# Side-chain replacements in a nanobody against a Spo0A domain

The target is the sporulation initiation factor Spo0A C-terminal domain-containing protein from Eubacteriales.

Target sequence: MMTNKIYGLLSSLGITANYAGFFYVADAVSMAFSDTGNLLLVTKRLYPQIAKRYNTSAKNVERNIRTIINVAWENNPQLLVDLAQNPLPCKPTPSEFIAILTISLLHSESA

Starting nanobody, numbered sequentially along the chain: QVQLVESGGGLVQPGGSLRLSCAASGFTLSDAFASWVRQAPGEGFEWVSSISKYGRTFDGDSAKGRFTTSRDDAKNTLYLQMSNLQPEDTGVYYCATLRFTRTRGLRISWGQGTQVTVSS

Predicted starting complex, target first:
């Protein structure tokens, strides 16, 4: 259920499942949606857990997320601004990207 | 500059109540996604609750039914009202904010924490 909403959002940003970062971000957002403290501890909690699941390193997780952020920023930067509900002065960092998606989904679900 | 200062912690008996405050300066708190996070001795961080810039609250398992997060925009202050406190609630309580700035993107700010001790 939530996974399908995350995938749809990534697709709207022009990101497809051929990117490893697609699955990394989907997992990161899912974890942060369930526990918003993860947004405060992306490097310490999210990246290690994702790296373990995919048998890779936290550095590689971050690198692949940066790749899809580049794609999203070039394809539909206005959607990212709309989701953030704030100006974005430049391309978001991985932590910012995860926060934008998570907070947008939190607000779209009924309290 | 930007600062978050927690207060209101202390020693309380089981079943007791405390209200924690987090005074924000250098930015408008209602522009942020604000959270309470705690850390018990020897444990990792545990998310307690959050409040969005629109005032919607999101509670972790430990907060449901016992803790209420609120924000006073006039005082630029975040609150955590805790009731029916138990020894398991002992720890350092931090406020933390996520906000987007016009010039620097997302900023995460943390306070230094306030100690809550529930002792029987």
């Amino acid at each position: 259920m939530m996974t399908n909403k995350i995938y749809g959002l990534l697709s709207s940003l022009g990101i497809t499942a051929n990117y490893a970062g697609f699955f990394y971000v989907a997992d990161a957002v899912s974890m942060a949606f369930s526990d918003t403290g993860n947004l405060l501890l992306v490097t310490k909690r999210l990246y290690p857990q994702i790296a373990k699941r995919y048998n890779t390193s936290a550095k590689n997780v971050e690198r692949n997320i940066r790749t899809i952020i580049n794609v999203a920023w070039e394809n539909n930067p206005q959607l990212l601004v709309d989701l953030a509900q704030n100006p974005l002065p430049c391309k978001p960092t991985p932590s910012e990207f995860i926060a934008i998606l998570t907070i947008s989904l939190l607000h779209s679900e009924s309290a | 500059q930007v600062q978050l200062v927690e207060s209101g912690g202390g020693l309380v008996q089981p079943g007791g109540s405390l209200r924690l405050s987090c005074a924000a300066s250098g930015f408008t708190l209602s522009d942020a996604f604000a959270s309470w996070v705690r850390q018990a001795p020897g444990e990792g961080f545990e998310w307690v609750s959050s409040i969005s810039k629109y005032g919607r609250t999101f509670d972790g398992d430990s907060a449901k039914g016992r803790f209420t997060t609120s924000r006073d925009d006039a005082k630029n202050t975040l609150y955590l009202q805790m009731s029916n406190l138990q020894p398991e609630d002992t720890g350092v309580y931090y406020c933390a904010t996520l906000r987007f700035t016009r010039t620097r993107g997302l900023r995460i700010s943390w306070g230094q924490g306030t100690q809550v001790t529930v002792s029987s």

All structures and binding effects described here were predicted by computation, and none was measured in a laboratory.

## Candidate 1: T103→Y + L106→H

The complex bearing T103→Y + L106→H, both in the binder's CDR3, was predicted to be looser than the starting one. Neither design settled into a reliable pose, so contacts could not explain the difference. The starting nanobody remained the baseline, the design to beat.

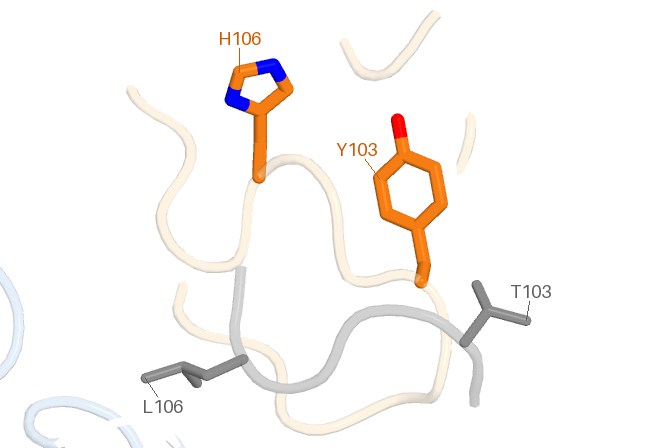
T103→Y + L106→H, with the old binder laid onto the new pose and no target residue near enough to draw; close-ups show old side chains in gray, new ones in orange and target residues in blue. Throughout, dashed lines are the polar contacts of just the one model drawn; the description keeps to bonds found in a majority of the models.

## Candidate 2: S52→N

When S52→N was modeled in CDR2, the complex was destabilized. Asparagine offered a larger polar group than serine, but the binder's placement was still too uncertain to suggest a cause. The baseline stood.

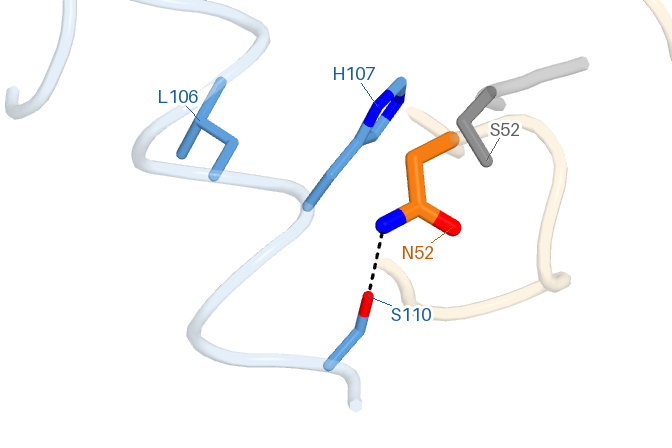
S52→N with target L106, H107 and S110.

## Candidate 3: R56→K

The R56→K change in CDR2 seemed to help predicted binding. A credible pose emerged, with K56 resting against target S110. Lysine kept the positive charge in a slimmer side chain, which may have fitted more easily, though there were no trustworthy earlier contacts for comparison. This became the baseline.

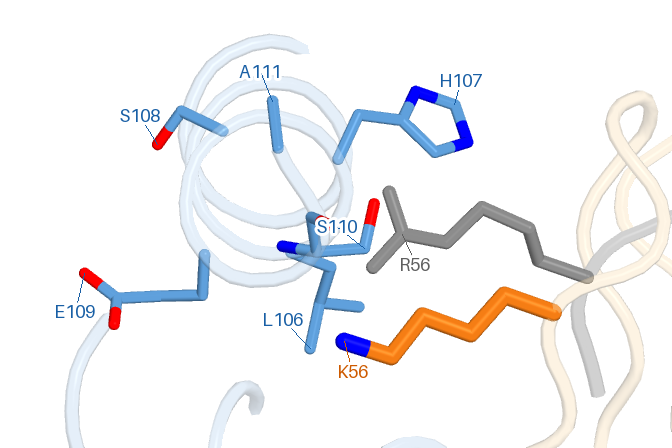
R56→K with target residues L106 through A111.

## Candidate 4: S52→I + L98→I

Placed in the baseline, S52→I + L98→I appeared favorable to predicted binding. Position 52 in CDR2 lay against target H107 before and after, and position 98 in CDR3 stayed on target L39 and L40. Binder K53 also gained a hydrogen bond to target Q85. Isoleucine added nonpolar surface at one site and reshaped it at the other, but their contributions could not be separated. Both were kept.

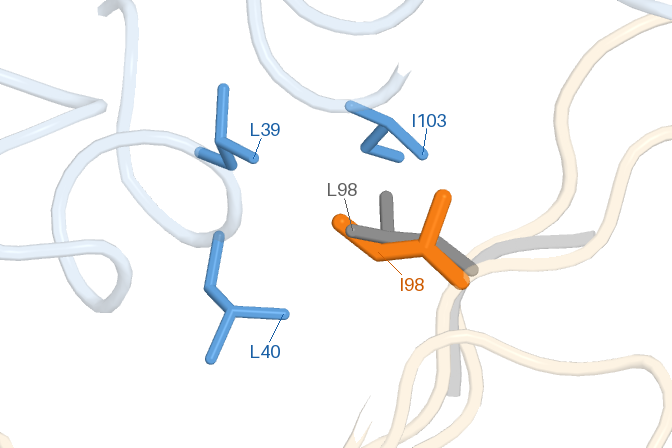
L98→I with target L39, L40 and I103.

## Candidate 5: L106→M

With L106→M in CDR3, the complex was predicted to be tighter than with the baseline. The binder's leucine had leaned on target E96 and formed a backbone hydrogen bond to it. Methionine preserved both interactions and also reached target S95, suggesting that a longer, flexible side chain followed this helix better. M106 was carried forward.

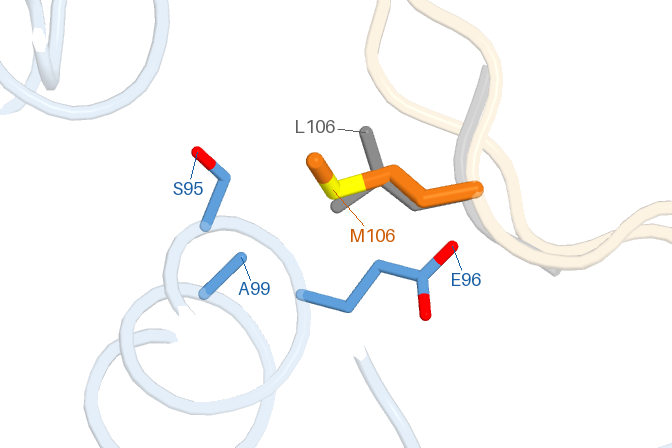
L106→M with target S95, E96 and A99.

## Candidate 6: K53→S

Modeling K53→S in CDR2 destabilized the complex. In the baseline, the lysine only grazed target Q85 and H107. Serine retained just the faint contact with H107, and neighboring binder I52 lost its packing against target L106. Lysine may therefore have helped position the loop despite its light touch. K53 stayed.

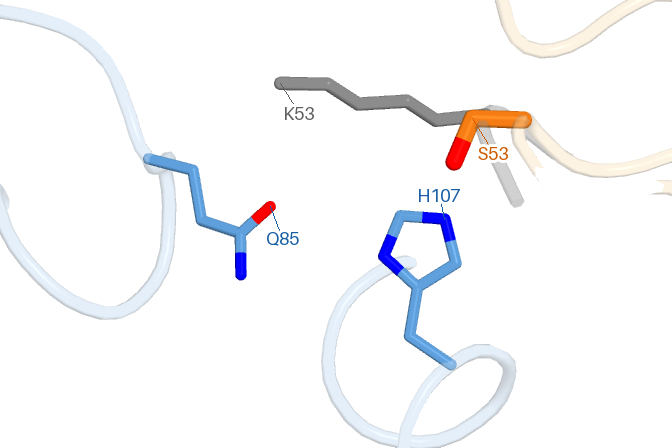
K53→S with target Q85 and H107.

## Candidate 7: F58→R + M106→L

The F58→R + M106→L combination seemed to hurt predicted binding. In CDR2, F58 had rested on target L106. Arginine instead lay against target F33, hydrogen-bonded to its backbone and formed a salt bridge with target E109. Meanwhile, the binder's restored leucine lost target S95, and binder Y54 lost target H107. The new polar contacts apparently did not offset the lost packing, although arginine could not be judged separately. Neither replacement was kept.

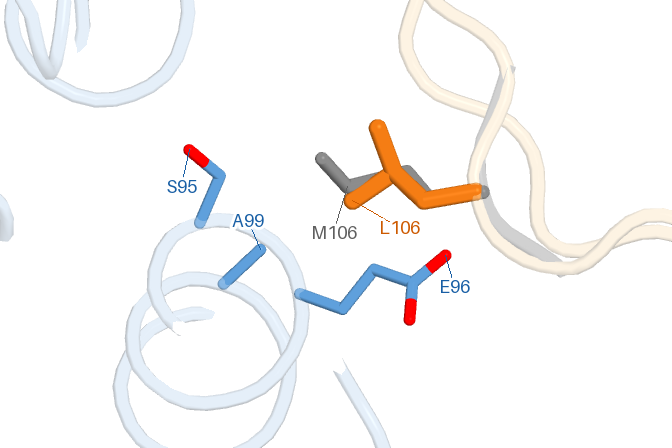
M106→L with target S95, E96 and A99.

## Candidate 8: F58→L

F58→L appeared inconsequential for predicted binding. Leucine sat against target L106 just as phenylalanine had, suggesting that this hydrophobic contact did not require an aromatic ring. The baseline kept F58.

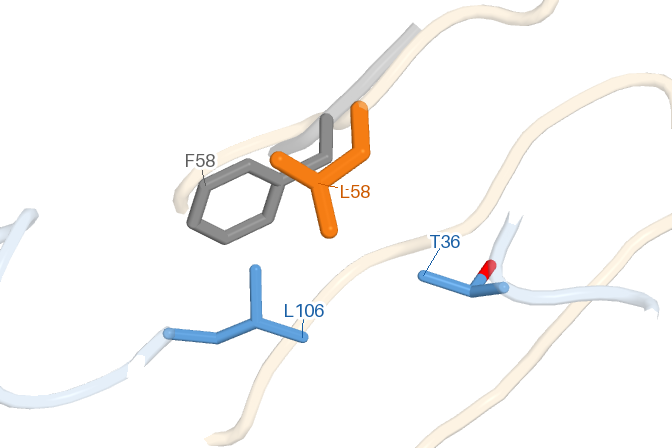
F58→L with target T36 and L106.

## Candidate 9: I52→N

The complex bearing I52→N was predicted to be much looser than the baseline's. The CDR2 isoleucine had covered both L106 and H107 on a target helix, whereas asparagine reached only H107. A polar amide probably made a poor partner for this largely nonpolar patch, consistent with its earlier showing in place of serine. I52 was retained.

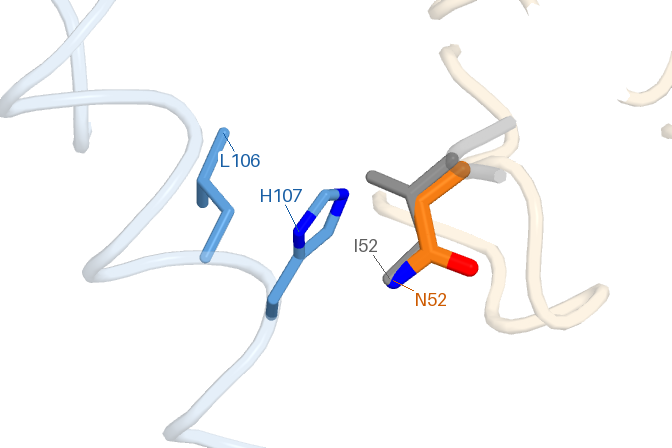
I52→N with target L106 and H107.

## Candidate 10: S35→N + I98→T

When S35→N + I98→T was modeled, the complex was strongly destabilized and no longer had a dependable pose. Previously, S35 in CDR1 had brushed target T36, and I98 had nestled against target L39 and L40. Asparagine might have crowded the first site, or threonine might have supplied too little hydrophobic surface at the second. The baseline was unchanged.

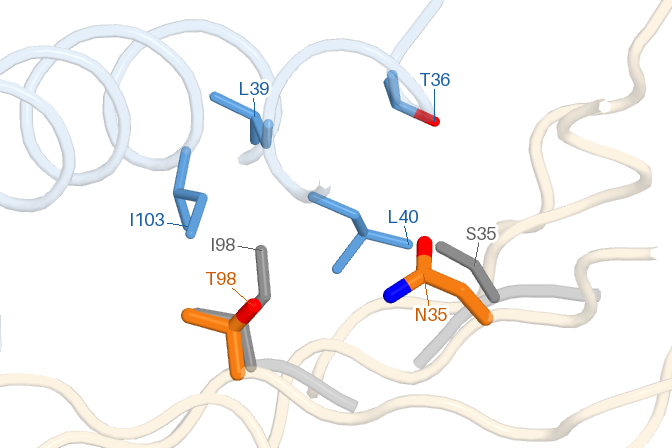
S35→N + I98→T with target T36, L39, L40 and I103.

## Candidate 11: F33→L

The F33→L change in CDR1 seemed to help the modeled complex. Phenylalanine had touched target T36, I103 and L106, while leucine kept only I103. In CDR3, however, binder T101 gained a backbone hydrogen bond to target N86. The smaller side chain may have let the binder settle closer elsewhere, a reminder that a residue with more neighbors need not fit better. L33 joined the baseline.

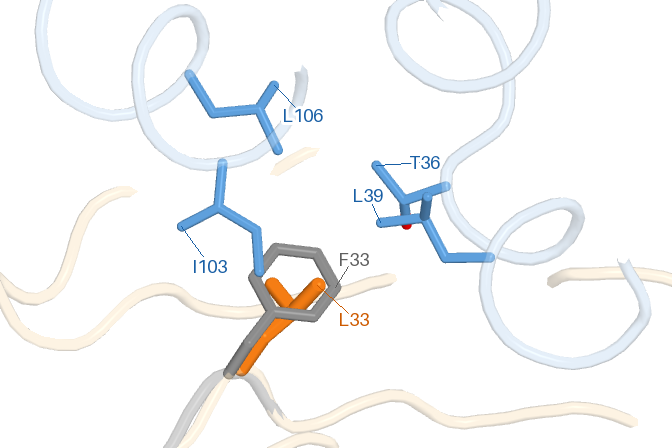
F33→L with target T36, L39, I103 and L106.

## Candidate 12: K56→R + M106→L + R107→T

Together, K56→R + M106→L + R107→T appeared unfavorable to predicted binding. Binder K56 had only skimmed target E109 and S110; arginine pressed against S110 and hydrogen-bonded to the E109 backbone. Leucine again gave up target S95, and the bond from binder T101 to target N86 disappeared. Binder position 107 in CDR3 had no lasting contact either way. Undoing two earlier gains plausibly explained the decline, leaving threonine's effect unknown. All three were discarded.

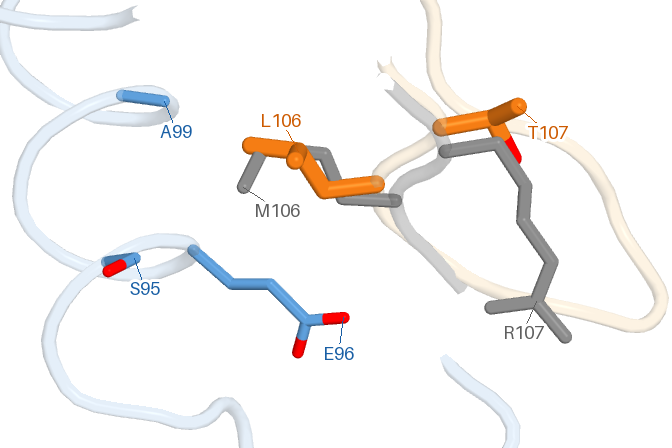
M106→L + R107→T with target S95, E96 and A99.

## Candidate 13: F58→Y

With F58→Y, the complex was predicted to be about as tight as before. Tyrosine maintained the packing on target L106 and added a hydrogen bond to its backbone. That bond may merely have repaid the cost of taking the polar groups away from water. F58 remained.

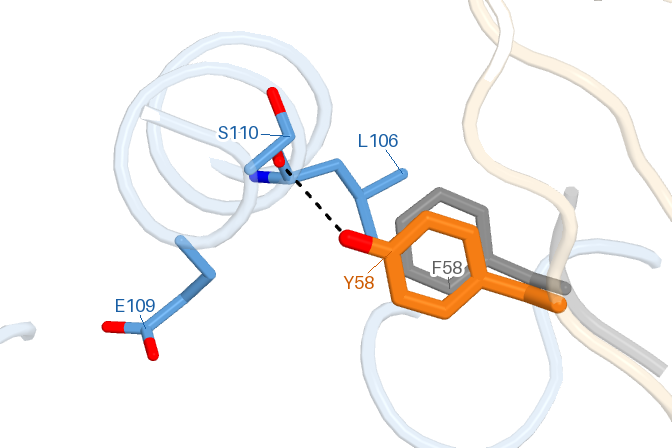
F58→Y with target L106, E109 and S110.

## Candidate 14: Y54→K + F58→R + M106→L

Modeling Y54→K + F58→R + M106→L destabilized the complex. In CDR2, Y54 had hydrogen-bonded to target Q85 and lain against target H107, but lysine held no stable contact. R58 kept the packing on target L106, added packing and a backbone hydrogen bond at target F33, and joined binder K56 in forming salt bridges with target E109. The binder's leucine once more missed target S95.

Exposed salt bridges often contribute little, and these apparently could not compensate for the losses. No single replacement could be blamed, and the baseline held.

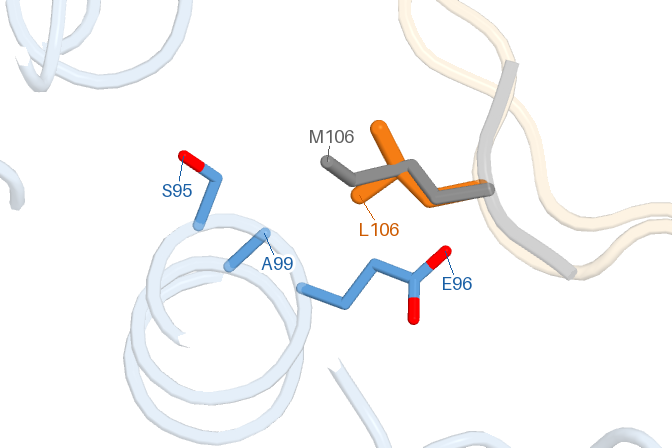
M106→L with target S95, E96 and A99.

## Candidate 15: I98→R

The I98→R change seemed to hurt predicted binding severely. Arginine gave up isoleucine's packing on target L39 and L40, lay against target A99, and hydrogen-bonded to the L39 backbone and to S95, including its backbone. Binder F100 gained contact with target A84, but binder Y54, T101 and M106 lost their links to target H107, N86 and S95, respectively. A long, charged side chain at this hydrophobic site probably disturbed the wider interface. I98 stayed.

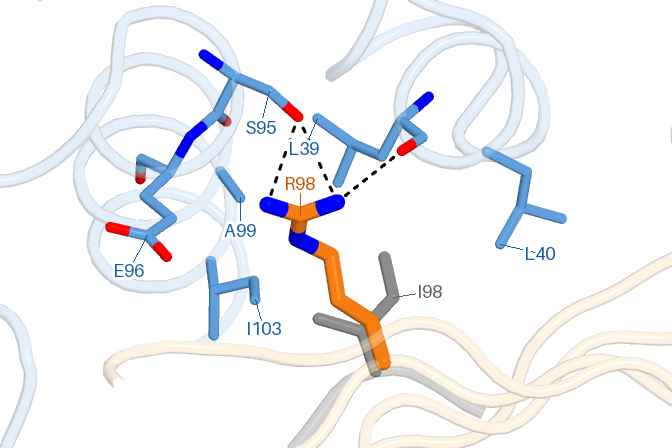
I98→R with target L39, L40, S95, E96, A99 and I103.

## Candidate 16: S50→L

In the baseline, S50→L appeared highly unfavorable to predicted binding. The CDR2 serine had hydrogen-bonded to target T36, and with leucine no reliable pose remained. Leucine lacked the hydroxyl for that bond and may also have been too bulky for the space. S50 was retained.

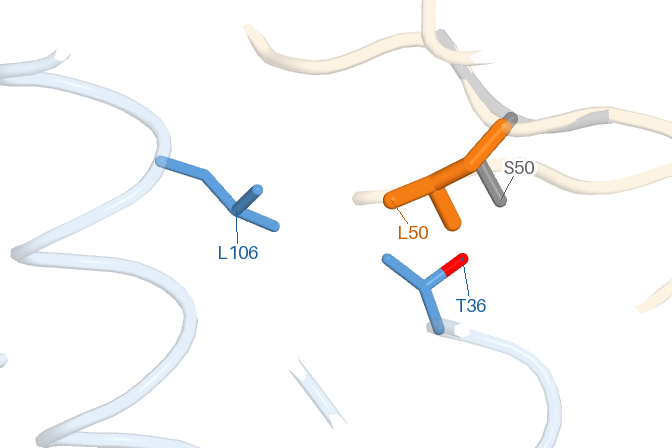
S50→L with target T36 and L106, the variant laid onto the earlier design's pose.

## Candidate 17: F58→L + G105→N + R107→V

The complex bearing F58→L + G105→N + R107→V was predicted to be tighter than the baseline's. In CDR3, G105 had made only glancing contact with target P89 and E96. Asparagine fitted against target L88, C90 and E96, hydrogen-bonding to E96 and the C90 backbone, although binder M106 lost its backbone bond to E96. Position 58 stayed on target L106, and binder position 107 still had no persistent partner.

N105 offered the most plausible explanation, since it bridged a target loop and helix and F58→L alone had been neutral. It was never tested by itself, however, and an indirect effect of valine remained possible. All three were kept.

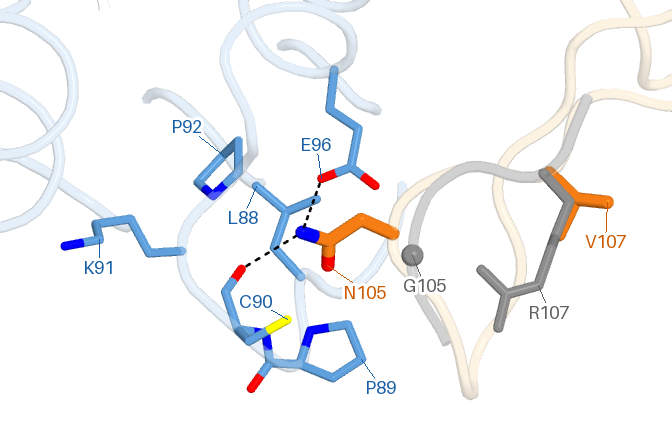
G105→N + R107→V with target L88, P89, C90, K91, P92 and E96.

## The resulting design

Candidate 17 was the best design overall, with a confidently modeled interface and much better predicted binding than the start. It carried F33→L + S52→I + R56→K + F58→L + L98→I + G105→N + L106→M + R107→V.

Final sequence: QVQLVESGGGLVQPGGSLRLSCAASGFTLSDALASWVRQAPGEGFEWVSSIIKYGKTLDGDSAKGRFTTSRDDAKNTLYLQMSNLQPEDTGVYYCATIRFTRTRNMVISWGQGTQVTVSS

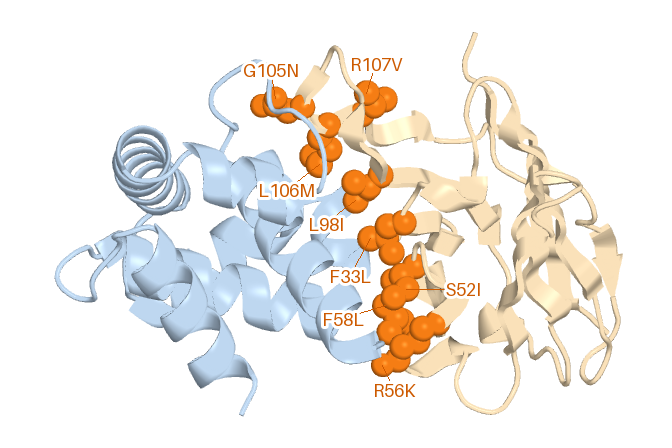
The final complex, with the target in pale blue, the binder in pale orange and side chains differing from the start as orange spheres.

## What this target wants from a binder

The predictions favored nonpolar side chains against the target's helices: binder I98 on L39 and L40, L33 on I103, and the flexible M106 along S95, E96 and A99. Around target L106 and H107, they favored isoleucine at binder position 52, retention of K53 and Y54, and leucine, phenylalanine or tyrosine at 58. Lysine was preferred to arginine at 56, beside target S110.

Several unchanged binder residues completed the modeled interface. Framework F45 met target L41, W47 covered D35 through G37 and hydrogen-bonded to T36, and framework W110 joined CDR3 A96 on L40. Binder F100 rested on target N86 and I100.

The favored polar contacts were compact ones: the small hydroxyl of binder S50 to target T36, the backbone bond between binder T101 and target N86, and probably the amide of binder N105 to target C90 and E96.

The predictions argued against arginine at binder position 98, asparagine at 52, leucine at 50 and serine at 53, and against restoring phenylalanine at 33 or leucine at 106. Extra hydrogen bonds and salt bridges generally did not rescue candidates that gave up packing to obtain them.